# Designing a Binder for the Helix-and-Strand Face of mL53

A tyrosine in the middle of a helix is the landmark of this site on mL53, a protein of the large subunit of the mitochondrial ribosome. The target here was the mL53 sequence from Neoptera, and the binder was a 67-residue miniprotein. Structures and binding changes alike were computed, by a model that judged predicted interfaces; nothing was measured.

Target sequence: MSLPFSGTKSKSAGLVSAIRKQTLLLNLKPVKKVSVKFDPFSQNAATARNFMYYLLSPKIIKTNPLCLVRNEVVNDRSESTIDVSLVNGESVLFKCQNLTVLEIFQQFNKHITPLAPKEEVTEILVTKTDKKKGGKR

Starting binder sequence: SEEAEEALEEALYYFLDNFYEFAEKNPERMTLDIIAEEDEDDDGDEYDYLKAYLTINGKRKEYRISN

Backbone model:
Amino acid sequence: MSLPFSGTKSKSAGLVSAIRKQTLLLNLKPVKKVSVKFDPFSQNAATARNFMYYLLSPKIIKTNPLCLVRNEVVNDRSESTIDVSLVNGESVLFKCQNLTVLEIFQQFNKHITPLAPKEEVTEILVTKTDKKKGGKR
Amino acid sequence: SEEAEEALEEALYYFLDNFYEFAEKNPERMTLDIIAEEDEDDDGDEYDYLKAYLTINGKRKEYRISN
């Protein structure tokens, strides 16, 4: 394999920053599996790929190491989808034709991330300032 | 550690770049599964790594993504 890395995504800095703000809020503990399906030649394939790039951060993965992340590549020109299977047995389907990457993460944080176990139940640790060394957690 | 996480992130993005480039050039149906795993180094310290399973036409290959 040659050195293929250029890493460029021709996106505005403001959009990238907004997406990263959303990904910092992610918690995968309520998630059993994230399955992204795309056809490289379908419309909106880039949305599915970019979602995966932002999702697959070690910091996000560590919130639930047991979560399976699947990328399914198809060739039937079908619409790109993101299927999030929850540990509670329900699932959420994002259709990339109707949503941007930013919107998908916003919906994820609105409907999925809140299902995570509450860390704030340990009020002593939460009431300290979030500046380093303020809490035991 | 933070250094280990950054190195893993770089390795993961490099792997994903190669995977997506491959998928664009070979529009066969394929599945890439990524899952986190733990291991121990020679000193007994635990560390995280990622394992990827690529399936093409029923043939499955395993890749280790680590620094």
């Amino acid at each position: 394999m040659s050195l293929p890395f250029s890493g460029t995504k021709s996106k505005s800095a403001g959009l990238v920053s907004a997406i990263r703000k959303q990904t910092l809020l992610l918690n995968l503990k309520p998630v059993k599996k994230v399955s992204v399906k795309f056809d490289p030649f379908s419309q909106n394939a880039a949305t599915a790929r970019n979602f995966m790039y932002y999702l697959l951060s070690p910091k996000i993965i560590k919130t639930n190491p047991l979560c399976l992340v699947r990328n399914e590549v198809v060739n039937d020109r079908s619409e790109s989808t993101i299927d999030v299977s929850l540990v509670n047995g329900e699932s959420v389907l994002f259709k990339c034709q109707n949503l941007t990457v930013l919107e998908i993460f916003q919906q994820f944080n609105k409907h999925i991330t809140p299902l995570a176990p509450k860390e704030e139940v340990t009020e002593i640790l939460v009431t300290k300032t979030d500046k380093k060394k303020g809490g035991k957690r | 550690s933070e250094e280990a996480e950054e190195a893993l992130e770089e390795a993961l993005y490099y792997f994903l770049d190669n995977f997506y480039e491959f998928a664009e050039k070979n529009p066969e149906r394929m599945t890439l599964d990524i899952i986190a795993e733990e291991d121990e180094d020679d000193d007994g310290d635990e560390y995280d790594y990622l394992k990827a399973y690529l399936t093409i036409n029923g043939k499955r290959k395993e890749y280790r993504i680590s620094n």

The landmark is the target's Tyr53. Around it lie Arg49, Leu56 and Pro58, with Lys59 and Lys62 further along. Beside the helix runs a target strand, from Leu68 to Val73. The starting binder laid its first helix over Tyr53 and paired its first strand with the target strand through the backbones of binder Met30, Leu32 and Ile34. Several binder acids faced target lysines and arginines.

## The Pro58 to Lys62 corner and the paired strands

Step 1 introduced p.Glu9Gly/p.Ala36Leu/p.Leu50Tyr. With these mutations in place, predicted binding rose, and all three entered the parent sequence. On the binder helix, Glu9 had rested on target Pro58, which Gly9 scarcely reached. On the first strand, Ala36 had touched Pro65, whereas Leu36 covered Ile61 and Lys62. On the second strand, Leu50 had packed against Ile61; Tyr50 packed against Pro58 and hydrogen-bonded to the backbone of Leu56. The larger side chain at 36 may have helped, but the three shares cannot be separated.

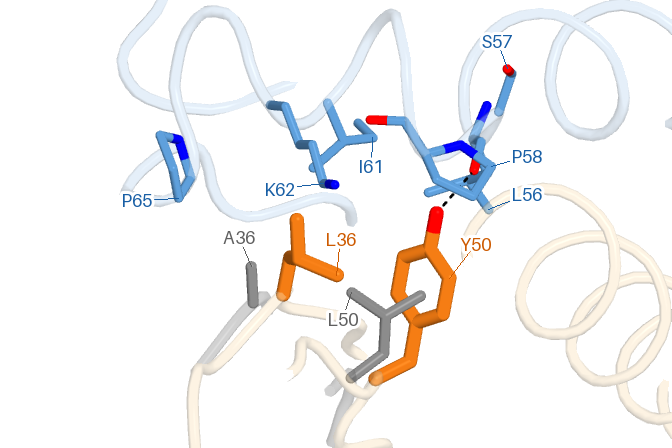
Close-up of p.Ala36Leu and p.Leu50Tyr, with the old side chains in gray, the new ones in orange and target residues including Leu56, Pro58, Ile61 and Lys62 in blue. These views use one predicted model apiece and draw its polar contacts as dashes; some don't hold up in repeat predictions, and the text doesn't count them.

Step 2 tested p.Glu5Asp/p.Leu16Glu. It was binding to the target that was assessed for this variant, and it was predicted to bind far less strongly than the parent sequence. In the parent sequence, binder Glu5 formed a salt bridge with Lys62, and Leu16 lay against Tyr53 and Leu56. The model could not place either replacement with confidence, so their contacts are unknown. A plausible reason is that a charge at position 16 suited this largely apolar patch poorly.

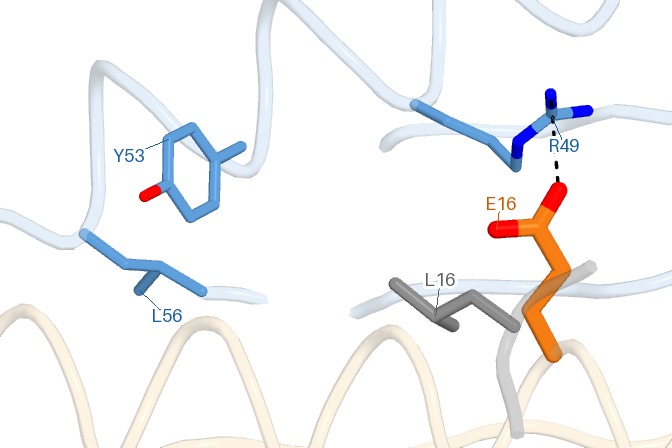
Close-up of p.Leu16Glu, with target residues Arg49, Tyr53 and Leu56.

Step 3 combined p.Met30Gln/p.Asp33Pro/p.Leu36Phe/p.Asp48Glu. Applied to this binder, the set was predicted to yield a much looser binder of the target. Met30 had paired with and covered Val73, Asp33 had formed a salt bridge with Arg70, Leu36 had covered Ile61 and Lys62, and Asp48 had formed a salt bridge with Lys62. No reliable placement emerged for the new residues. Proline removed the negative charge opposite Arg70, which probably did not help, though four changes came at once.

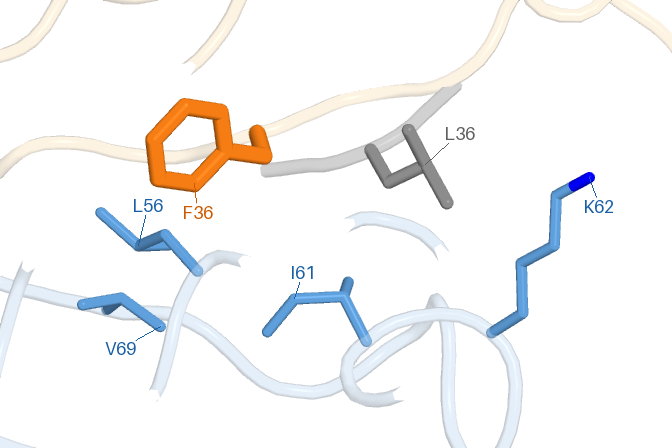
Close-up of p.Leu36Phe laid onto the earlier design's pose, with target residues Leu56, Ile61, Lys62 and Val69.

Step 4 brought in p.Glu5Arg/p.Met30Gly/p.Ile35Leu/p.Asp48Phe. Put simply, the model expected this binder to stick to the target far less tightly. Arg5 made no lasting contact, and Phe48 still lay against Lys62 but without a salt bridge. Gly30 kept its backbone bond with Val73 and lost the side-chain cover. Leu35, like Ile35 before it, only grazed the target, and the backbone bond from binder Pro27 to Asn75 disappeared. The likeliest strain was electrostatic: two acids facing Lys62 had gone, one replaced by a positive charge.

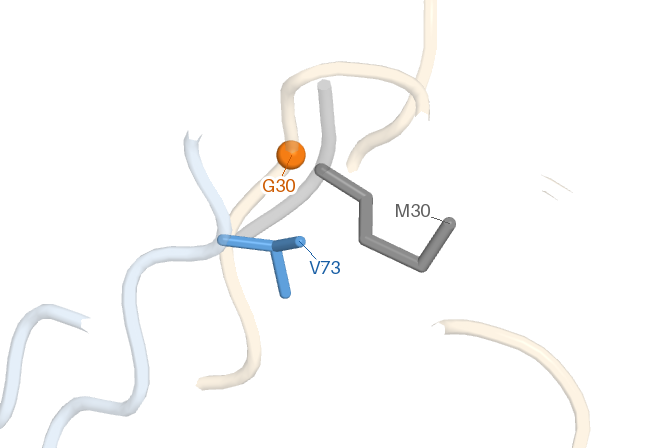
Close-up of p.Met30Gly, with the old binder laid onto the new pose and target residue Val73 drawn.

Step 5 made the changes p.Tyr20Asp/p.Leu36Glu/p.Asp48Gln/p.Tyr50Thr. Binding of this binder to the target, given these mutations, was predicted to drop sharply. Tyr20 had spread over Phe38, Arg49 and Tyr53 and hydrogen-bonded to Asn71, while Tyr50 had held Pro58 and the backbone of Leu56. The variant's own contacts could not be modelled confidently. Aspartate is small and has no ring, so it probably could not replace Tyr20's broad contact; the other three mutations may also have contributed.

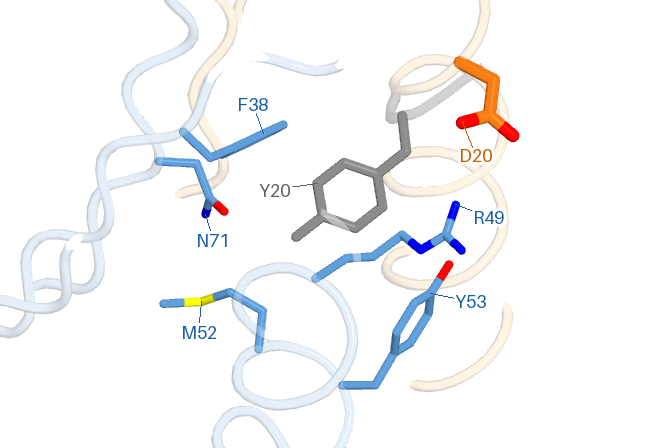
Close-up of p.Tyr20Asp laid onto the earlier design's pose, with target residues Phe38, Arg49, Met52, Tyr53 and Asn71.

## The arginines and the far end of the helix

Step 6 tried p.Glu24Lys/p.Leu32Val/p.Asp33Leu/p.Ile34Leu. Compared with the parent sequence, the variant was predicted to be much weaker. Val32 and Leu34 preserved the backbone bonds to Asn71 and Val69, and Leu34 still touched Leu56. Leu33 stayed against Leu68 and Arg70 but lost its salt bridge with Arg70. Lys24 moved onto Pro40 and Phe41, near Arg49, where Glu24 had formed a salt bridge. Losing two acids opposite two target arginines is the likely problem, since the strand pairing survived.

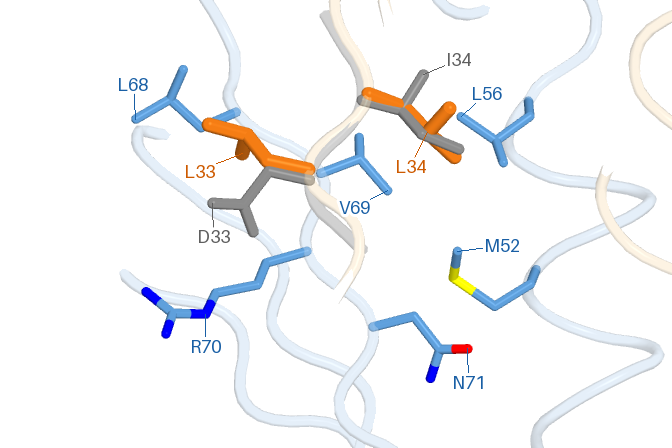
Close-up of p.Ile34Leu and p.Asp33Leu, with target residues including Leu56, Leu68, Val69 and Arg70.

Step 7 paired p.Ala23Arg/p.Tyr50Ile. With both in place, predicted binding fell steeply. Ala23, near the end of the binder helix, had fitted against Val73, and Tyr50 had packed on Pro58 while bonding to the backbone of Leu56. Neither new side chain could be positioned reliably. Arginine is far bulkier than alanine and may have crowded the contact with Val73, but the loss of Tyr50 could matter as much.

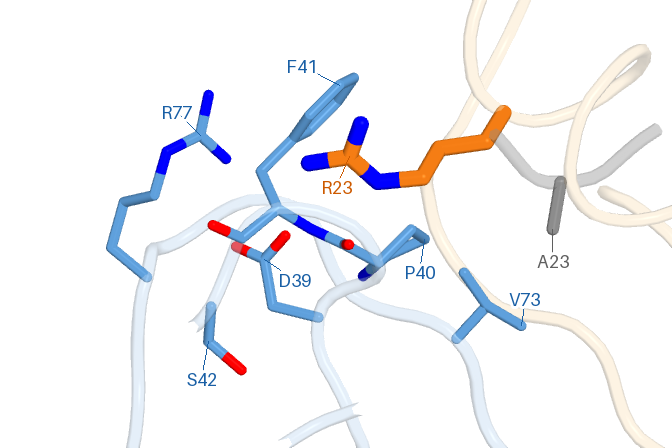
Close-up of p.Ala23Arg laid onto the earlier design's pose, with target residues including Pro40, Phe41, Val73 and Arg77.

Step 8 joined p.Leu12Met/p.Phe19Ile. When binding to the target was assessed, this variant was predicted to bind far less strongly than the parent sequence. Leu12 had packed on Leu56, and Phe19 on Asn71 and Val73. The model gave no trustworthy view of either replacement. Isoleucine is smaller than phenylalanine and may have covered Asn71 and Val73 less fully, although this step did not separate the two mutations.

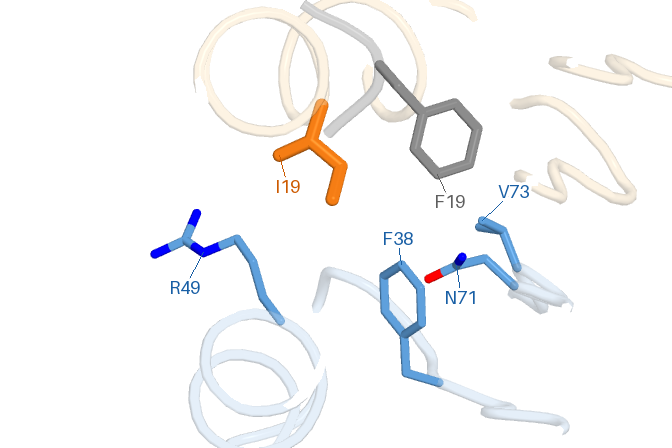
Close-up of p.Phe19Ile laid onto the earlier design's pose, with target residues Phe38, Arg49, Asn71 and Val73.

Step 9 changed the same face with p.Leu16Tyr/p.Phe19Tyr. Applied to this binder, the pair was predicted to yield a much looser binder of the target. Leu16 had sat on Tyr53 and Leu56, and Phe19 on Asn71 and Val73; where the tyrosines went remained uncertain. Each mutation put a polar hydroxyl on a side chain that had been wholly apolar, a possible reason for the loss.

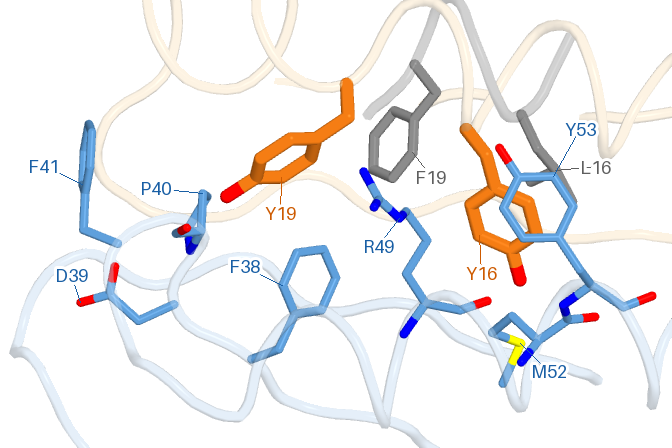
Close-up of p.Phe19Tyr and p.Leu16Tyr laid onto the earlier design's pose, with target residues including Phe38, Arg49, Met52 and Tyr53.

## The helix face around Tyr53

Step 10 assembled p.Glu5Met/p.Leu16Asp/p.Glu28Tyr. Put simply, this binder was predicted to stick to the target far less tightly. Met5 packed on Tyr53, Ser57 and Pro58 but gave up the salt bridge with Lys62. Asp16 gained a salt bridge with Arg49 and lost Tyr53 and Leu56. Tyr28, like Glu28, merely brushed Val73. The whole binder shifted, and binder Tyr13 left Tyr53. The new salt bridge apparently did not make up for the apolar contact and the other charge pair.

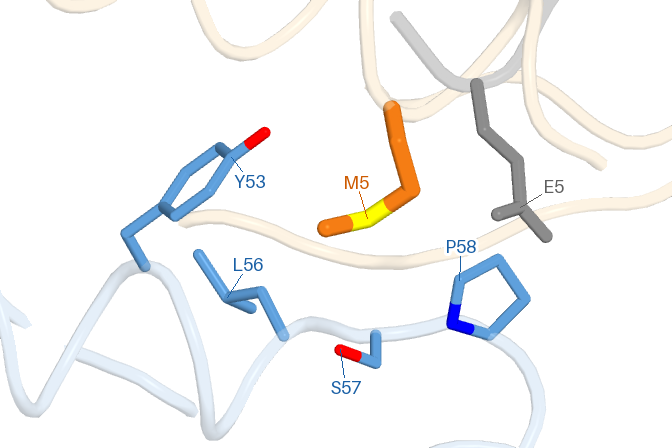
Close-up of p.Glu5Met, with the old binder laid onto the new pose and target residues Tyr53, Leu56, Ser57 and Pro58 drawn.

Step 11 carried p.Tyr13Leu/p.Leu16Tyr/p.Pro27Asp/p.Leu36Ile. Binding of this binder to the target, given these mutations, was predicted to drop sharply. Leu13 lost Tyr13's contact with Tyr53, and Tyr16 packed on Arg49 instead of Tyr53 and Leu56. Asp27 lost the backbone bond to Asn75. Ile36 kept Ile61 and Lys62 and added Pro58. As the pose moved, binder Glu5 lost its salt bridge with Lys62 and Asp17 its hydrogen bond to Tyr53. The thinner contact with Tyr53 may be the main cost.

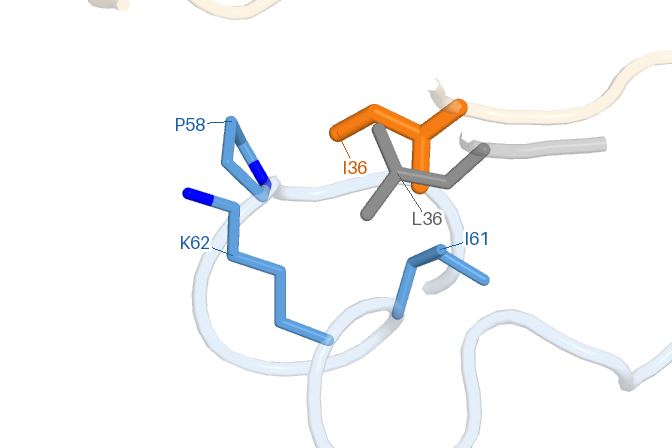
Close-up of p.Leu36Ile, with target residues Pro58, Ile61 and Lys62.

Step 12 put in p.Asp17Glu/p.Ile34Thr. Compared with the parent sequence, the variant was predicted to be stronger, and both mutations were kept. Glu17 lost Asp17's hydrogen bond to Tyr53 and only skimmed that residue. Thr34 retained both the contact with Leu56 and the backbone bond with Val69. Elsewhere, binder Glu5 reached Pro58 and Lys59, and Tyr20 packed on Asn71, while Asp33 and Asp48 lost some packing. These mixed changes do not clearly explain the gain.

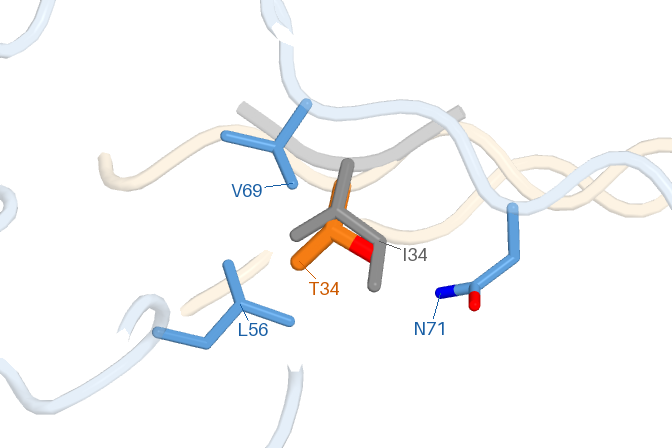
Close-up of p.Ile34Thr, with target residues Leu56, Val69 and Asn71.

## The strand edge and the Tyr20 contact

Step 13 set p.Gly9Glu/p.Thr31Ile/p.Leu36Ala. With these in place, predicted binding fell, and the parent sequence stood. Glu9 packed on Pro58 and hydrogen-bonded to Ser57, and Ile31 stayed on Arg70 as Thr31 had. Ala36 returned to Pro65 and gave up Ile61 and Lys62. Binder Glu5 also lost Pro58 and Lys59. Alanine's small size probably left the Ile61 area less covered, an idea consistent with step 1, though again not isolated.

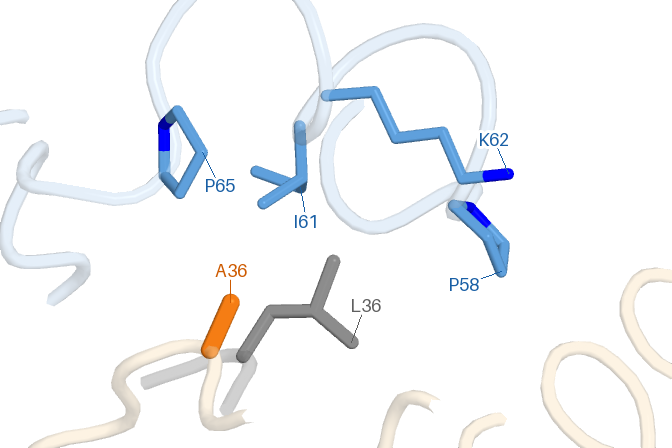
Close-up of p.Leu36Ala, with target residues Pro58, Ile61, Lys62 and Pro65.

Step 14 grouped p.Tyr20Lys/p.Ala23Val/p.Glu24Phe/p.Ile35Leu. Assessed for binding to the target, this variant was predicted to bind far less strongly than the parent sequence. Tyr20 had covered Phe38, Arg49, Tyr53 and Asn71, Ala23 had touched Val73, and Ile35 had packed on Leu68. Glu24 had only skirted Pro40 and Phe41. The replacements had no dependable placement. Lysine exchanged an aromatic ring for a positive charge near Arg49, a likely but unproven source of trouble.

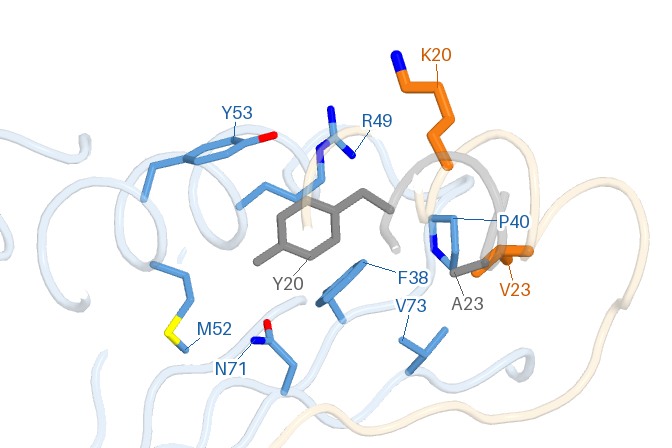
Close-up of p.Tyr20Lys and p.Ala23Val laid onto the earlier design's pose, with target residues including Phe38, Arg49, Tyr53 and Val73.

## The helix start and Leu56

Step 15 applied p.Glu5Asp/p.Glu10Ala/p.Leu12Met/p.Arg29Pro. The set was predicted to yield a tighter binder of the target, and all four mutations joined the parent sequence. Asp5 kept the salt bridge with Lys62 and the contact with Pro58, losing only Lys59. Met12 stayed on Leu56. Position 10 had no lasting contact before or after. Pro29 gave up Arg29's salt bridge with Glu72 and its packing on Val74. Binder Tyr50 gained Leu56, but the contacts do not settle where the improvement came from. Asp5 and Met12 had both appeared in earlier losing sets, so neither was ruinous in this setting.

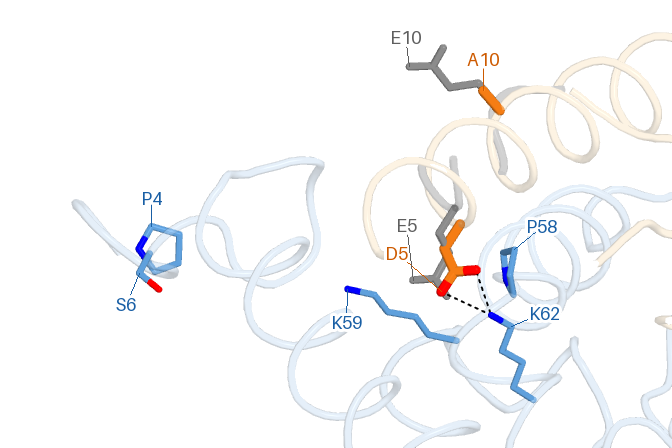
Close-up of p.Glu5Asp and p.Glu10Ala, with target residues including Pro58, Lys59 and Lys62.

Step 16 made p.Met12Leu/p.Tyr20Phe. Put simply, this binder was predicted to stick to the target less tightly. Leu12 remained on Leu56. Phe20 still covered Phe38, Arg49 and Tyr53 but lost Asn71, hydrogen bond included. The pose shifted, and binder Tyr50 let go of Leu56. Phenylalanine has no hydroxyl with which to bond to Asn71, which probably accounts for part of the loss.

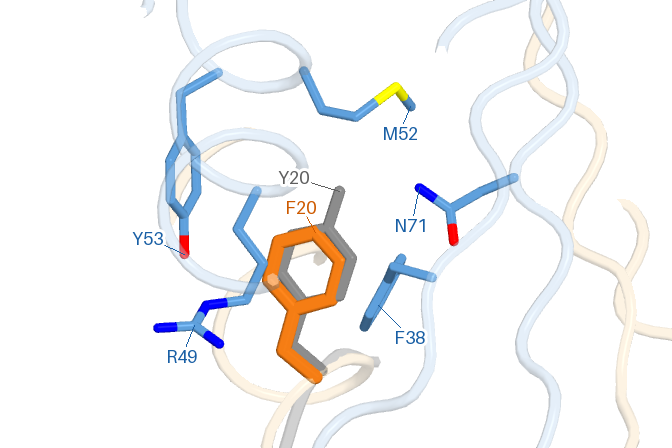
Close-up of p.Tyr20Phe, with target residues Phe38, Arg49, Met52, Tyr53 and Asn71.

Step 17 introduced p.Leu8Phe/p.Leu16Ile/p.Met30Ile/p.Leu36Arg. Binding of this binder to the target, given these mutations, was predicted to drop sharply. Leu8 had packed on Pro58, Leu16 on Met52, Tyr53 and Leu56, Met30 on Val73, and Leu36 on Ile61 and Lys62. No new contact could be assigned with confidence. Arg36 would bring a positive charge close to Lys62, a plausible penalty, while the mild change at position 16 cannot be judged separately.

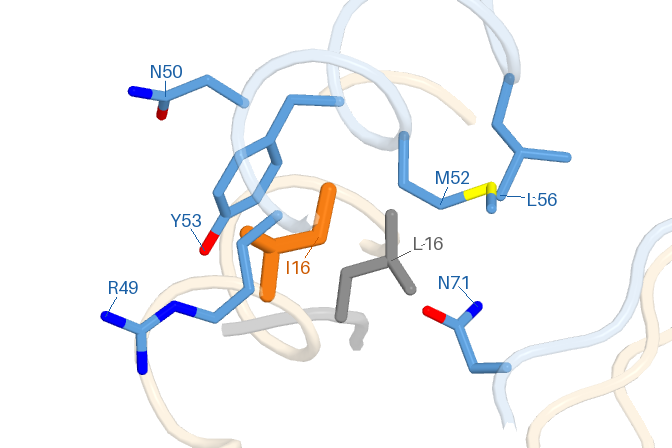
Close-up of p.Leu16Ile laid onto the earlier design's pose, with target residues including Arg49, Met52, Tyr53 and Leu56.

The best design overall was therefore the parent sequence left by step 15, predicted to bind far more strongly than the starting binder.

Final binder sequence: SEEADEALGAAMYYFLENFYEFAEKNPEPMTLDTILEEDEDDDGDEYDYYKAYLTINGKRKEYRISN

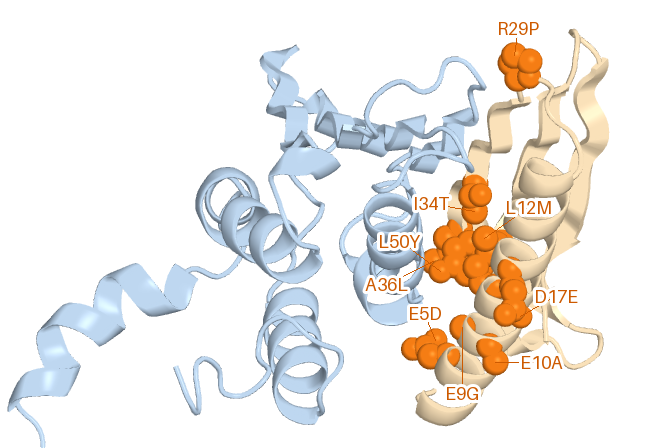
The whole final complex, with the target in pale blue, the binder in pale orange and the side chains that differ from the start as orange spheres.

## What this target wants from a binder

The predictions favor an apolar and aromatic helix face over Tyr53 and Leu56. Leucine at 16 and phenylalanine at 19 outlasted every substitute, though always in mixed sets. Position 20 favors tyrosine, which joins a broad ring contact to a hydrogen bond with Asn71. Position 12 accepts methionine, and position 23 seems to want a small residue.

Acids belong opposite the target's basic residues: at 5 and 48 for Lys62, at 33 for Arg70 and, less certainly, at 24 for Arg49. Position 5 can be aspartate.

On the strands, the backbone pairing at 30, 32 and 34 is worth keeping, but it did not rescue variants that lost other contacts. Threonine is acceptable at 34, and methionine is the safer choice at 30. Leucine at 36 and tyrosine at 50 suit the corner formed by Leu56, Pro58, Ile61 and Lys62.

What to avoid is positive charge near Lys62 or Arg49, charge at position 16, and shrinking the side chains at 20 or 36. Because mutations came in groups, these remain computed preferences, best tested one at a time.